The binder, a nanobody, covers a surface of helix, strand and loop on a DUF4177 domain-containing protein from Alphaproteobacteria, where acidic side chains lie beside aromatic ones. All structures and outcomes here come from computation, not measurement.

Target sequence: MKSYMPKILTFTGGKKFSYQQMEDKISKYTLDGWKIVSMTQFQSHQPMYTVLLQYEFSEEEMQSKAEKRA

Starting binder sequence: AVQLQASGGGFVQPGGSLRLSCAASGFTFSLKHMGWFRQAPGKEREFVSSISPSEGFTNYADSVKGRFTISRDNSKNTVYLQMNSLRAEDTATYYCAKSDRLHITEADAYWGQGTQVTVSS

Here is the predicted structure of the unmutated complex.
């Protein structure tokens, strides 16, 4: 069984919102090995974005985690 | 060839501080997870801390949380470990590690030469 760690990022449009800042934040996660799984937008009086990221542990990482937990 | 050179160890009294450095070469430092392991004589190898390429993810062993701070300077290809409030149980040889993975394992550590930290009154 593969082991995954999810992360949800949220961004709210508004006075301080910038697509560049959003991209910069997401890029830090992809640099760290996270994969973008999905992105959704909820439209109200201002847009809200939800980005689901996922980190998949390797077999080596899973073996080390099991040993440390024992 | 990949090289990780740890330095900055020494003798210190309990409650004291030390800052370890690990100079890296032979790979793209800014793309790698970096970390620290330690081993005291007669003891198992122990994970100490890790830091992600973006610096947005850091991990610490429970035994060092709140006392140790990991950091990195990608412009200098160097990872640091600031060790405060040192205790006798922190006495060990400290080794640096690199990994493509968030969770750094013993295989990622460069066990050849480390830097000795001795905490004694």
């Amino acid at each position: 069984m593969k082991s995954y760690m999810p992360k949800i990022l949220t961004f709210t449009g508004g006075k301080k919102f910038s697509y560049q800042q959003m991209e910069d934040k997401i890029s830090k996660y992809t640099l760290d090995g996270w994969k973008i799984v999905s992105m959704t937008q909820f439209q109200s009086h201002q847009p809200m974005y939800t980005v689901l990221l996922q980190y998949e542990f390797s077999e080596e990482e899973m073996q080390s985690k099991a040993e440390k937990r024992a | 060839a990949v090289q990780l050179q740890a330095s900055g160890g020494g003798f210190v009294q309990p409650g004291g501080s030390l800052r370890l450095s690990c100079a890296a070469s032979g790979f793209t430092f800014s793309l790698k997870h970096m970390g620290w392991f330690r081993q005291a004589p007669g003891k198992e190898r122990e994970f100490v801390s890790s830091i992600s390429p973006s610096e947005g993810f850091t991990n610490y062993a429970d035994s060092v949380k709140g006392r140790f701070t990991i950091s990195r300077d990608n412009s200098k290809n160097t990872v640091y470990l600031q060790m405060n409030s040192l205790r006798a149980e922190d006495t060990a040889t400290y080794y640096c590690a690199k990994s493509d993975r968030l969770h750094i394992t013993e295989a990622d550590a460069y066990w050849g030469q480390g830097t000795q930290v001795t905490v004694s009154s």

Numbering runs sequentially along each chain, without an antibody scheme. At the start, binder H33 in CDR1 and S52, P53, S54 and F57 in CDR2 gather around D32 on a target helix. In CDR3, binder R101, L102, H103 and T105 cover target Y55, E56, E60 and E61. Both chains have an F57, and every change is made in the binder.

## Mutant 1: S54T

What does adding a methyl group in CDR2, through S54T, do?

Prediction: The change is predicted to be harmful. Binder S54 rests against target K28 and hydrogen-bonds to target D32 through both backbone and side chain. Threonine keeps the hydroxyl, but the mutant has no reliable placement on the target, so the cause is unclear.

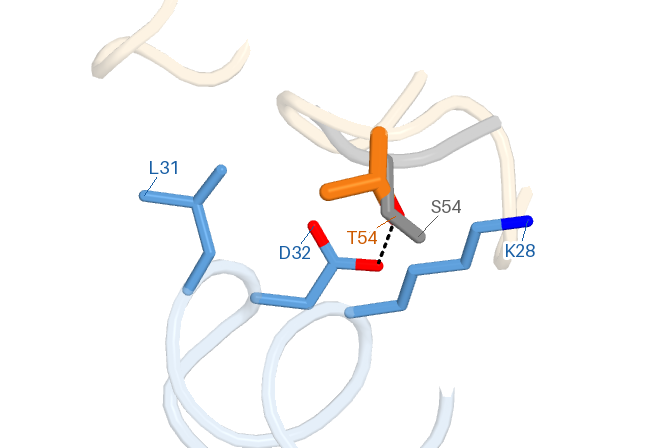
S54T is shown near target K28, L31 and D32, with the old side chain gray, the new one orange and target residues blue. The close-ups each come from a single predicted structure, whose polar contacts are dashed; a bond that most other predictions lack is treated as absent in the text.

## Mutant 2: S52R and P53V

How does the starting design respond to S52R with P53V?

Prediction: Together they are predicted to be harmful. Binder S52 hydrogen-bonds to target D32, while P53 lies against target L31 and D32. The mutant cannot be placed with confidence. Arginine's bulk or the loss of proline's rigidity could be responsible.

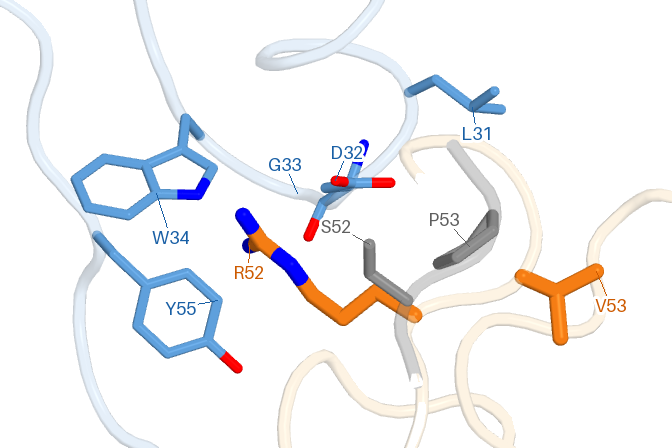
S52R and P53V are laid onto the earlier design's pose near target L31, D32, W34 and Y55.

## Mutant 3: G56L

What follows when G56L gives a CDR2 glycine a side chain?

Prediction: G56L is predicted to be helpful and is carried forward. Glycine only grazes target D32, whereas leucine lies against target Y29. Covering part of that aromatic ring with a nonpolar side chain probably explains the gain.

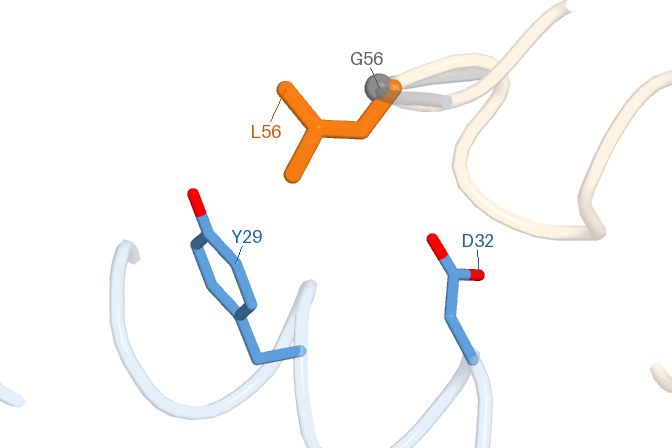
G56L appears with target Y29 and D32.

## Mutant 4: L102P and H103F

With L56 in place, how do L102P and H103F fare in CDR3?

Prediction: This pair is predicted to be severely harmful. Binder L102 makes backbone hydrogen bonds to target Y55 and E61, and H103 makes one to E61. No dependable arrangement emerges for the mutant. Proline lacks a backbone NH and could disrupt this bonding, though this mutant alone cannot separate the changes.

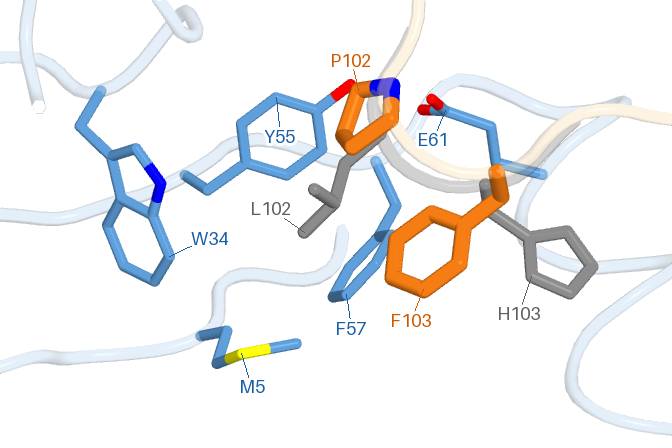
L102P and H103F are shown among target M5, W34, Y55, F57 and E61.

## Mutant 5: S52N

What is the effect of S52N, which trades a hydroxyl for an amide?

Prediction: The trade is predicted to be very harmful. Serine hydrogen-bonds to target D32, and with asparagine the binder's position becomes uncertain. An amide can also donate hydrogen bonds, so size or geometry may matter more than polarity alone.

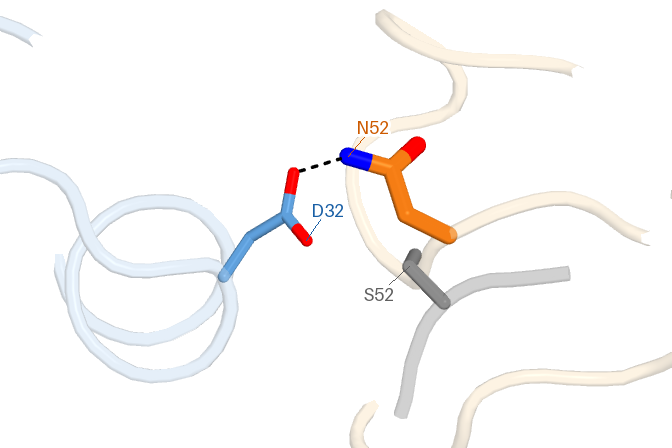
S52N is shown beside target D32.

## Mutant 6: H33N and L102V

How does H33N in CDR1 combine with L102V in CDR3?

Prediction: A strongly harmful effect is predicted. Binder H33 hydrogen-bonds to the backbone of target D32, and L102 leans on target Y55. The mutant finds no convincing fit. Both new side chains are shorter and may fall short of these partners, but neither is tested alone.

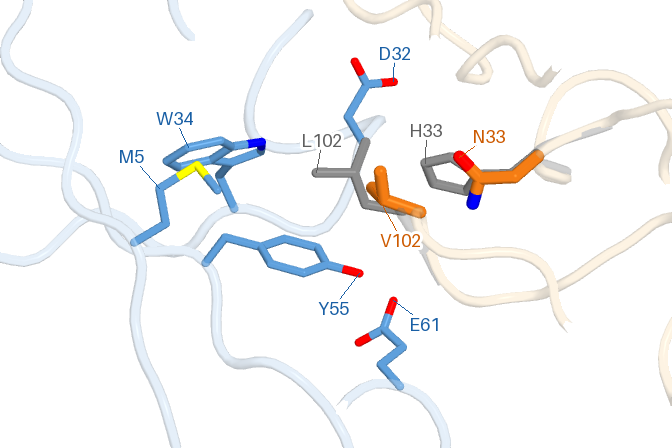
H33N and L102V appear with target D32, W34, Y55 and E61.

## Mutant 7: S54R

What happens when S54R brings a positive charge into CDR2?

Prediction: Arginine is predicted to be highly harmful. It replaces a serine hydrogen-bonded to target D32, and the new contacts cannot be trusted. Although arginine can pair with aspartate, it may be too long here or be repelled by target K28.

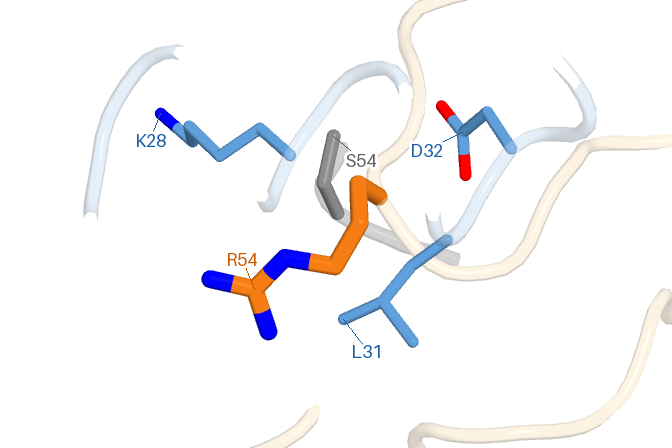
S54R is drawn with target K28, L31 and D32.

## Mutant 8: L102Y

How does CDR3 take an aromatic ring through L102Y?

Prediction: The ring is predicted to be very harmful. Leucine sits against target Y55 while its backbone bonds to target Y55 and E61. With tyrosine there is no clear placement, perhaps because the larger side chain pushes that backbone away.

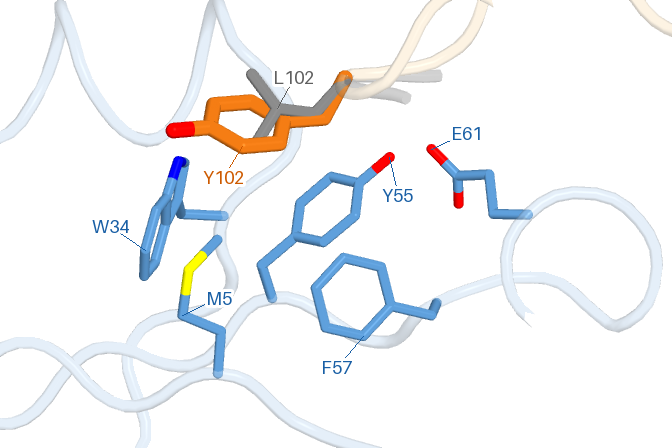
L102Y is shown among target M5, W34, Y55, F57 and E61.

## Mutant 9: S52L

What does the nonpolar change S52L do to CDR2?

Prediction: It is predicted to be severely harmful. Leucine's side chain cannot reproduce serine's hydrogen bond to target D32, and the complex is left poorly defined. Pressing a greasy group against a carboxylate is a likely cost.

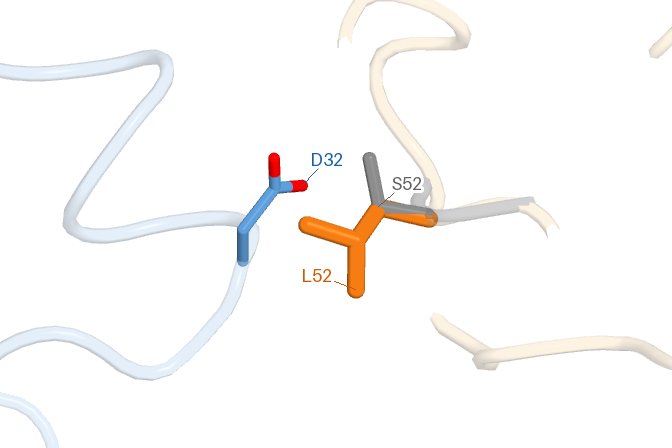
S52L is laid onto the earlier design's pose beside target D32.

## Mutant 10: H103F

How does H103F fare on its own?

Prediction: Alone, it is predicted to be helpful, and it joins G56L in the best design so far. Histidine touches target F57 and E61. Phenylalanine keeps those contacts and the backbone hydrogen bond to E61, and also reaches target M5, Y55, K68 and R69. Binder L102 now meets target W34 as well.

The less polar ring seems to suit this partly aromatic patch. The result also points to L102P as the trouble in mutant 4.

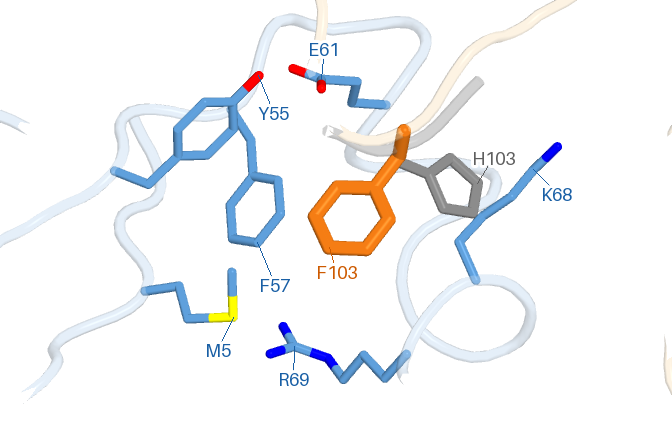
H103F appears with target M5, Y55, F57, E61, K68 and R69.

## Mutant 11: H33R

What comes of lengthening a CDR1 side chain with H33R?

Prediction: H33R is predicted to be strongly harmful. Histidine lies against target D32 and bonds to its backbone, whereas the mutant has no trustworthy orientation. That bond probably needs a particular reach, which added positive charge cannot replace.

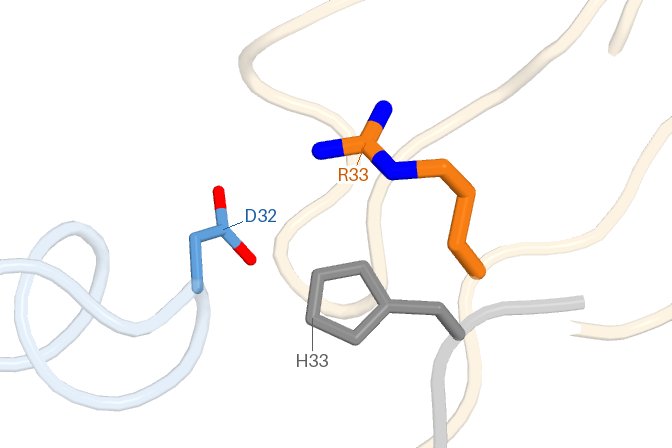
H33R is shown beside target D32.

## Mutant 12: F103I

What if F103I swaps the CDR3 ring for a branched side chain?

Prediction: The swap is predicted to be harmless, with no clear gain, so F103 stays. Isoleucine keeps the backbone bond and the contacts with target F57 and E61, and adds target K65. It gives up target M5, Y55, K68 and R69, and binder L102 loses target W34. The even outcome suggests that nonpolar character matters more than the ring's full reach.

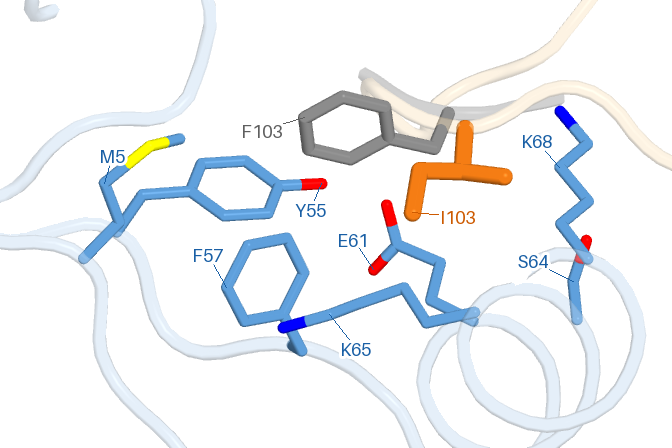
F103I is drawn among target M5, Y55, F57, E61, K65 and K68.

## Mutant 13: L102A and F103Q

How do L102A and F103Q compare with the best design so far?

Prediction: They are predicted to be harmful. Both positions still make backbone hydrogen bonds. However, alanine touches target Y55 without reaching W34, and glutamine retains only target E61. Reduced nonpolar contact is the likely cause, although each change's share is unknown.

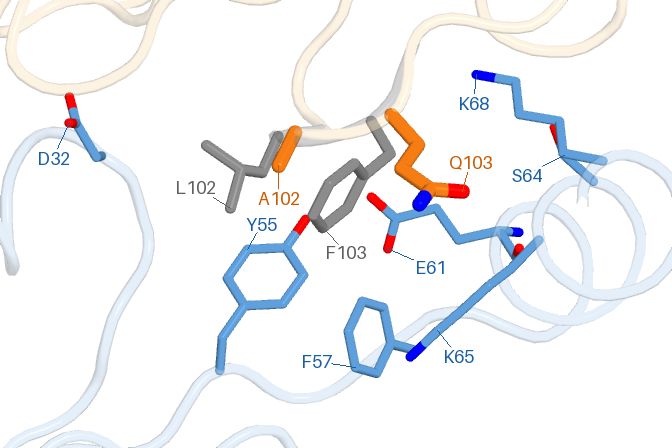
L102A and F103Q appear near target D32, Y55, F57 and E61.

## Mutant 14: L56M and F103P

What results from L56M in CDR2 together with F103P in CDR3?

Prediction: The combination is predicted to be highly harmful. Beforehand, binder L56 touches target K28 and Y29, and F103 bonds through its backbone to target E61. Afterwards, no placement is reliable. Proline removes both the ring and the backbone NH, making it a plausible culprit, but methionine may contribute.

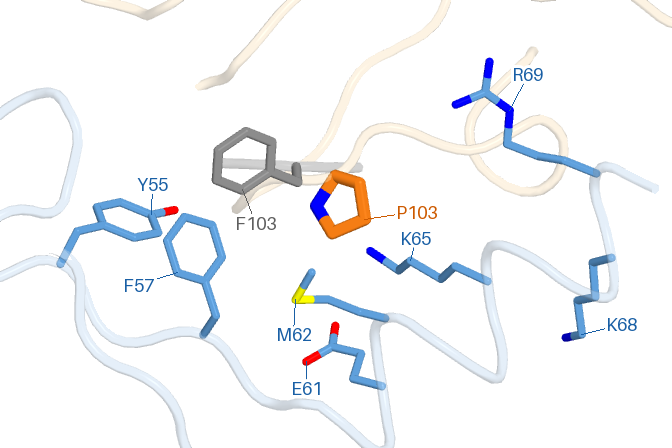
F103P is shown near target Y55, F57, E61, K68 and R69.

## Mutant 15: N59E

What does a negative charge from N59E do in CDR2?

Prediction: N59E is predicted to be harmless but brings no advantage, and it is not kept. Asparagine only brushes target R69 and A70, and glutamate makes no lasting contact. This position seems to lie at the fringe of the interface.

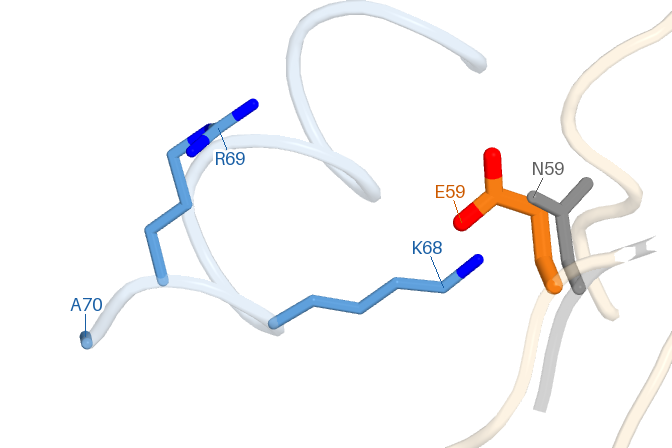
N59E is drawn with target K68, R69 and A70.

## Mutant 16: A107E and D108N

How does shifting a negative charge along CDR3, through A107E and D108N, turn out?

Prediction: The pair is predicted to be helpful, and both changes are carried forward. The old residues hardly reach target E60. Both new ones lie against it, and binder N108 hydrogen-bonds to it. Replacing aspartate with a neutral donor may suit this carboxylate, but neither change can be credited alone.

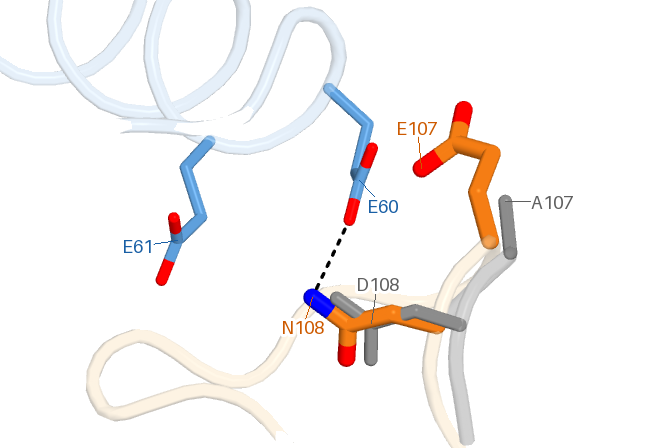
A107E and D108N appear with target E60 and E61.

## Mutant 17: S54T and F57E

What happens when S54T is paired with F57E in the binder's CDR2?

Prediction: The result is predicted to be very harmful. Binder T54 keeps the hydrogen bonds to target D32 and adds contact with target L31. Binder E57 forms a salt bridge with target K7 but loses phenylalanine's packing against target Y29, D32 and W34. Elsewhere, binder P53 leaves target L31, and binder F103 and N108 lose their hydrogen bonds to target E61 and E60, respectively.

The salt bridge apparently cannot offset these losses. Since S54T is unfavorable alone in mutant 1, F57E may not bear all the blame.

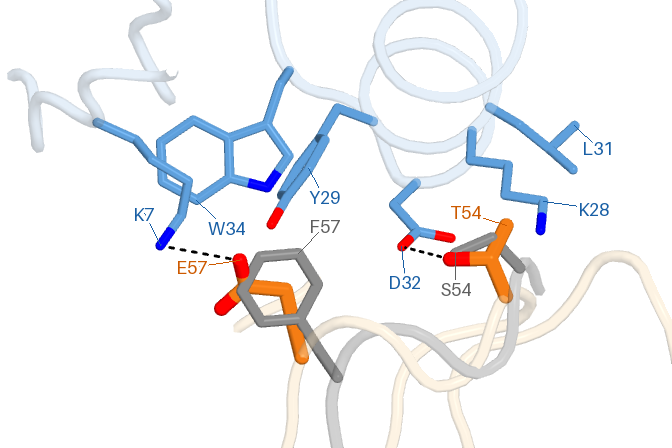
S54T and F57E are shown with target K7, K28, Y29, L31, D32 and W34.

## Mutant 18: S52D

How does the short, acidic side chain of S52D fare?

Prediction: Aspartate is predicted to be severely harmful. Serine's hydroxyl bond to target D32 is removed, and the binder cannot be positioned reliably. Charge repulsion may add to a size problem shared by every replacement tried here.

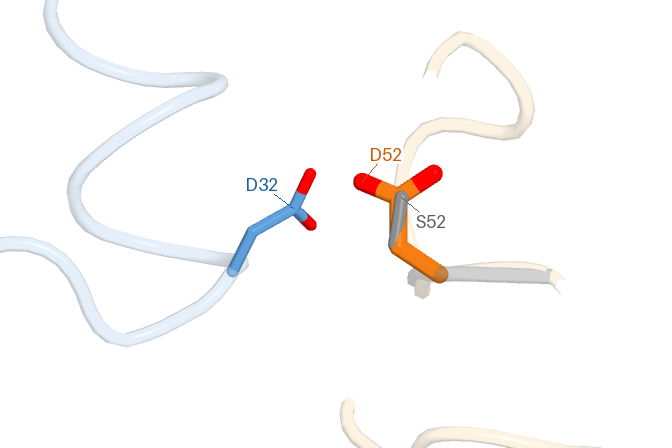
S52D is laid onto the earlier design's pose next to target D32.

## Mutant 19: S54Y

What follows when S54Y puts the hydroxyl on an aromatic ring?

Prediction: A strongly harmful effect is predicted. Serine fits against target K28 while bonding to target D32, and the tyrosine mutant has no credible fit. As with arginine, the side chain is probably too long to preserve that geometry.

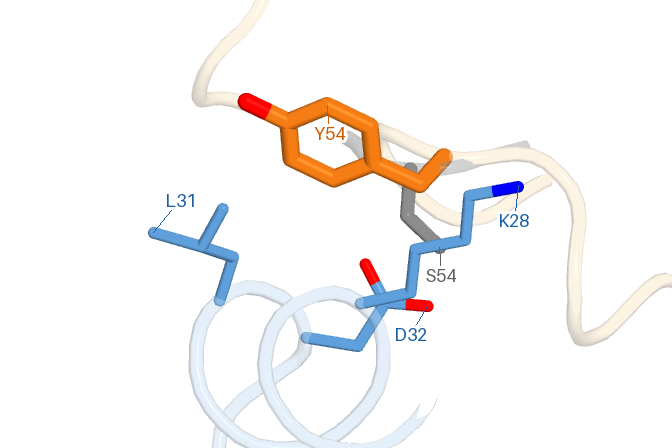
S54Y appears with target K28, L31 and D32.

## What this target wants from a binder

The best design overall carries G56L, H103F, A107E and D108N. It is predicted to be far better than the start, and its modelled interface is moderately confident.

Final binder sequence: AVQLQASGGGFVQPGGSLRLSCAASGFTFSLKHMGWFRQAPGKEREFVSSISPSELFTNYADSVKGRFTISRDNSKNTVYLQMNSLRAEDTATYYCAKSDRLFITEENAYWGQGTQVTVSS

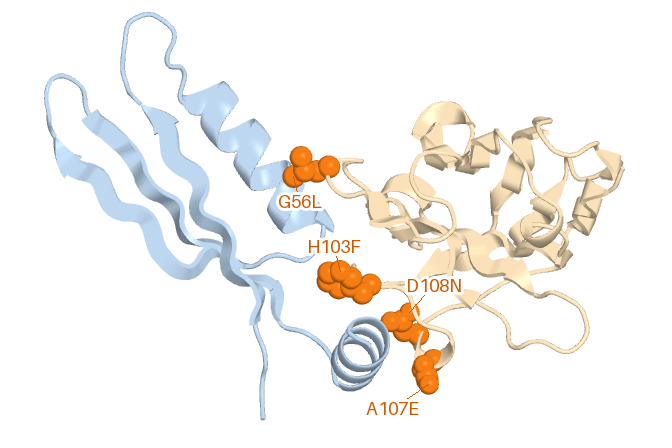
The whole final complex has the target pale blue, the binder pale orange and the side chains that differ from the start as orange spheres.

Around target D32, the predictions favor closely fitted hydrogen-bonding groups: binder H33, S52 and S54, with P53 retained between the serines. Beside them, they favor nonpolar packing, with binder L56 on target Y29 and binder F57 on target Y29 and W34.

In CDR3, they favor leucine at binder position 102 and phenylalanine or isoleucine at 103, with backbones free to bond to target Y55 and E61. Binder E107 and N108 are favored as a pair beside target E60. Binder R101 forms a salt bridge with target E61, though no mutant tests its importance.

The predictions argue against larger side chains at binder positions 52 and 54, arginine at 33 and tyrosine at 102. With less certainty, because the changes come in pairs, they also discourage proline at 102 or 103 and the loss of nonpolar bulk at 57, 102 and 103.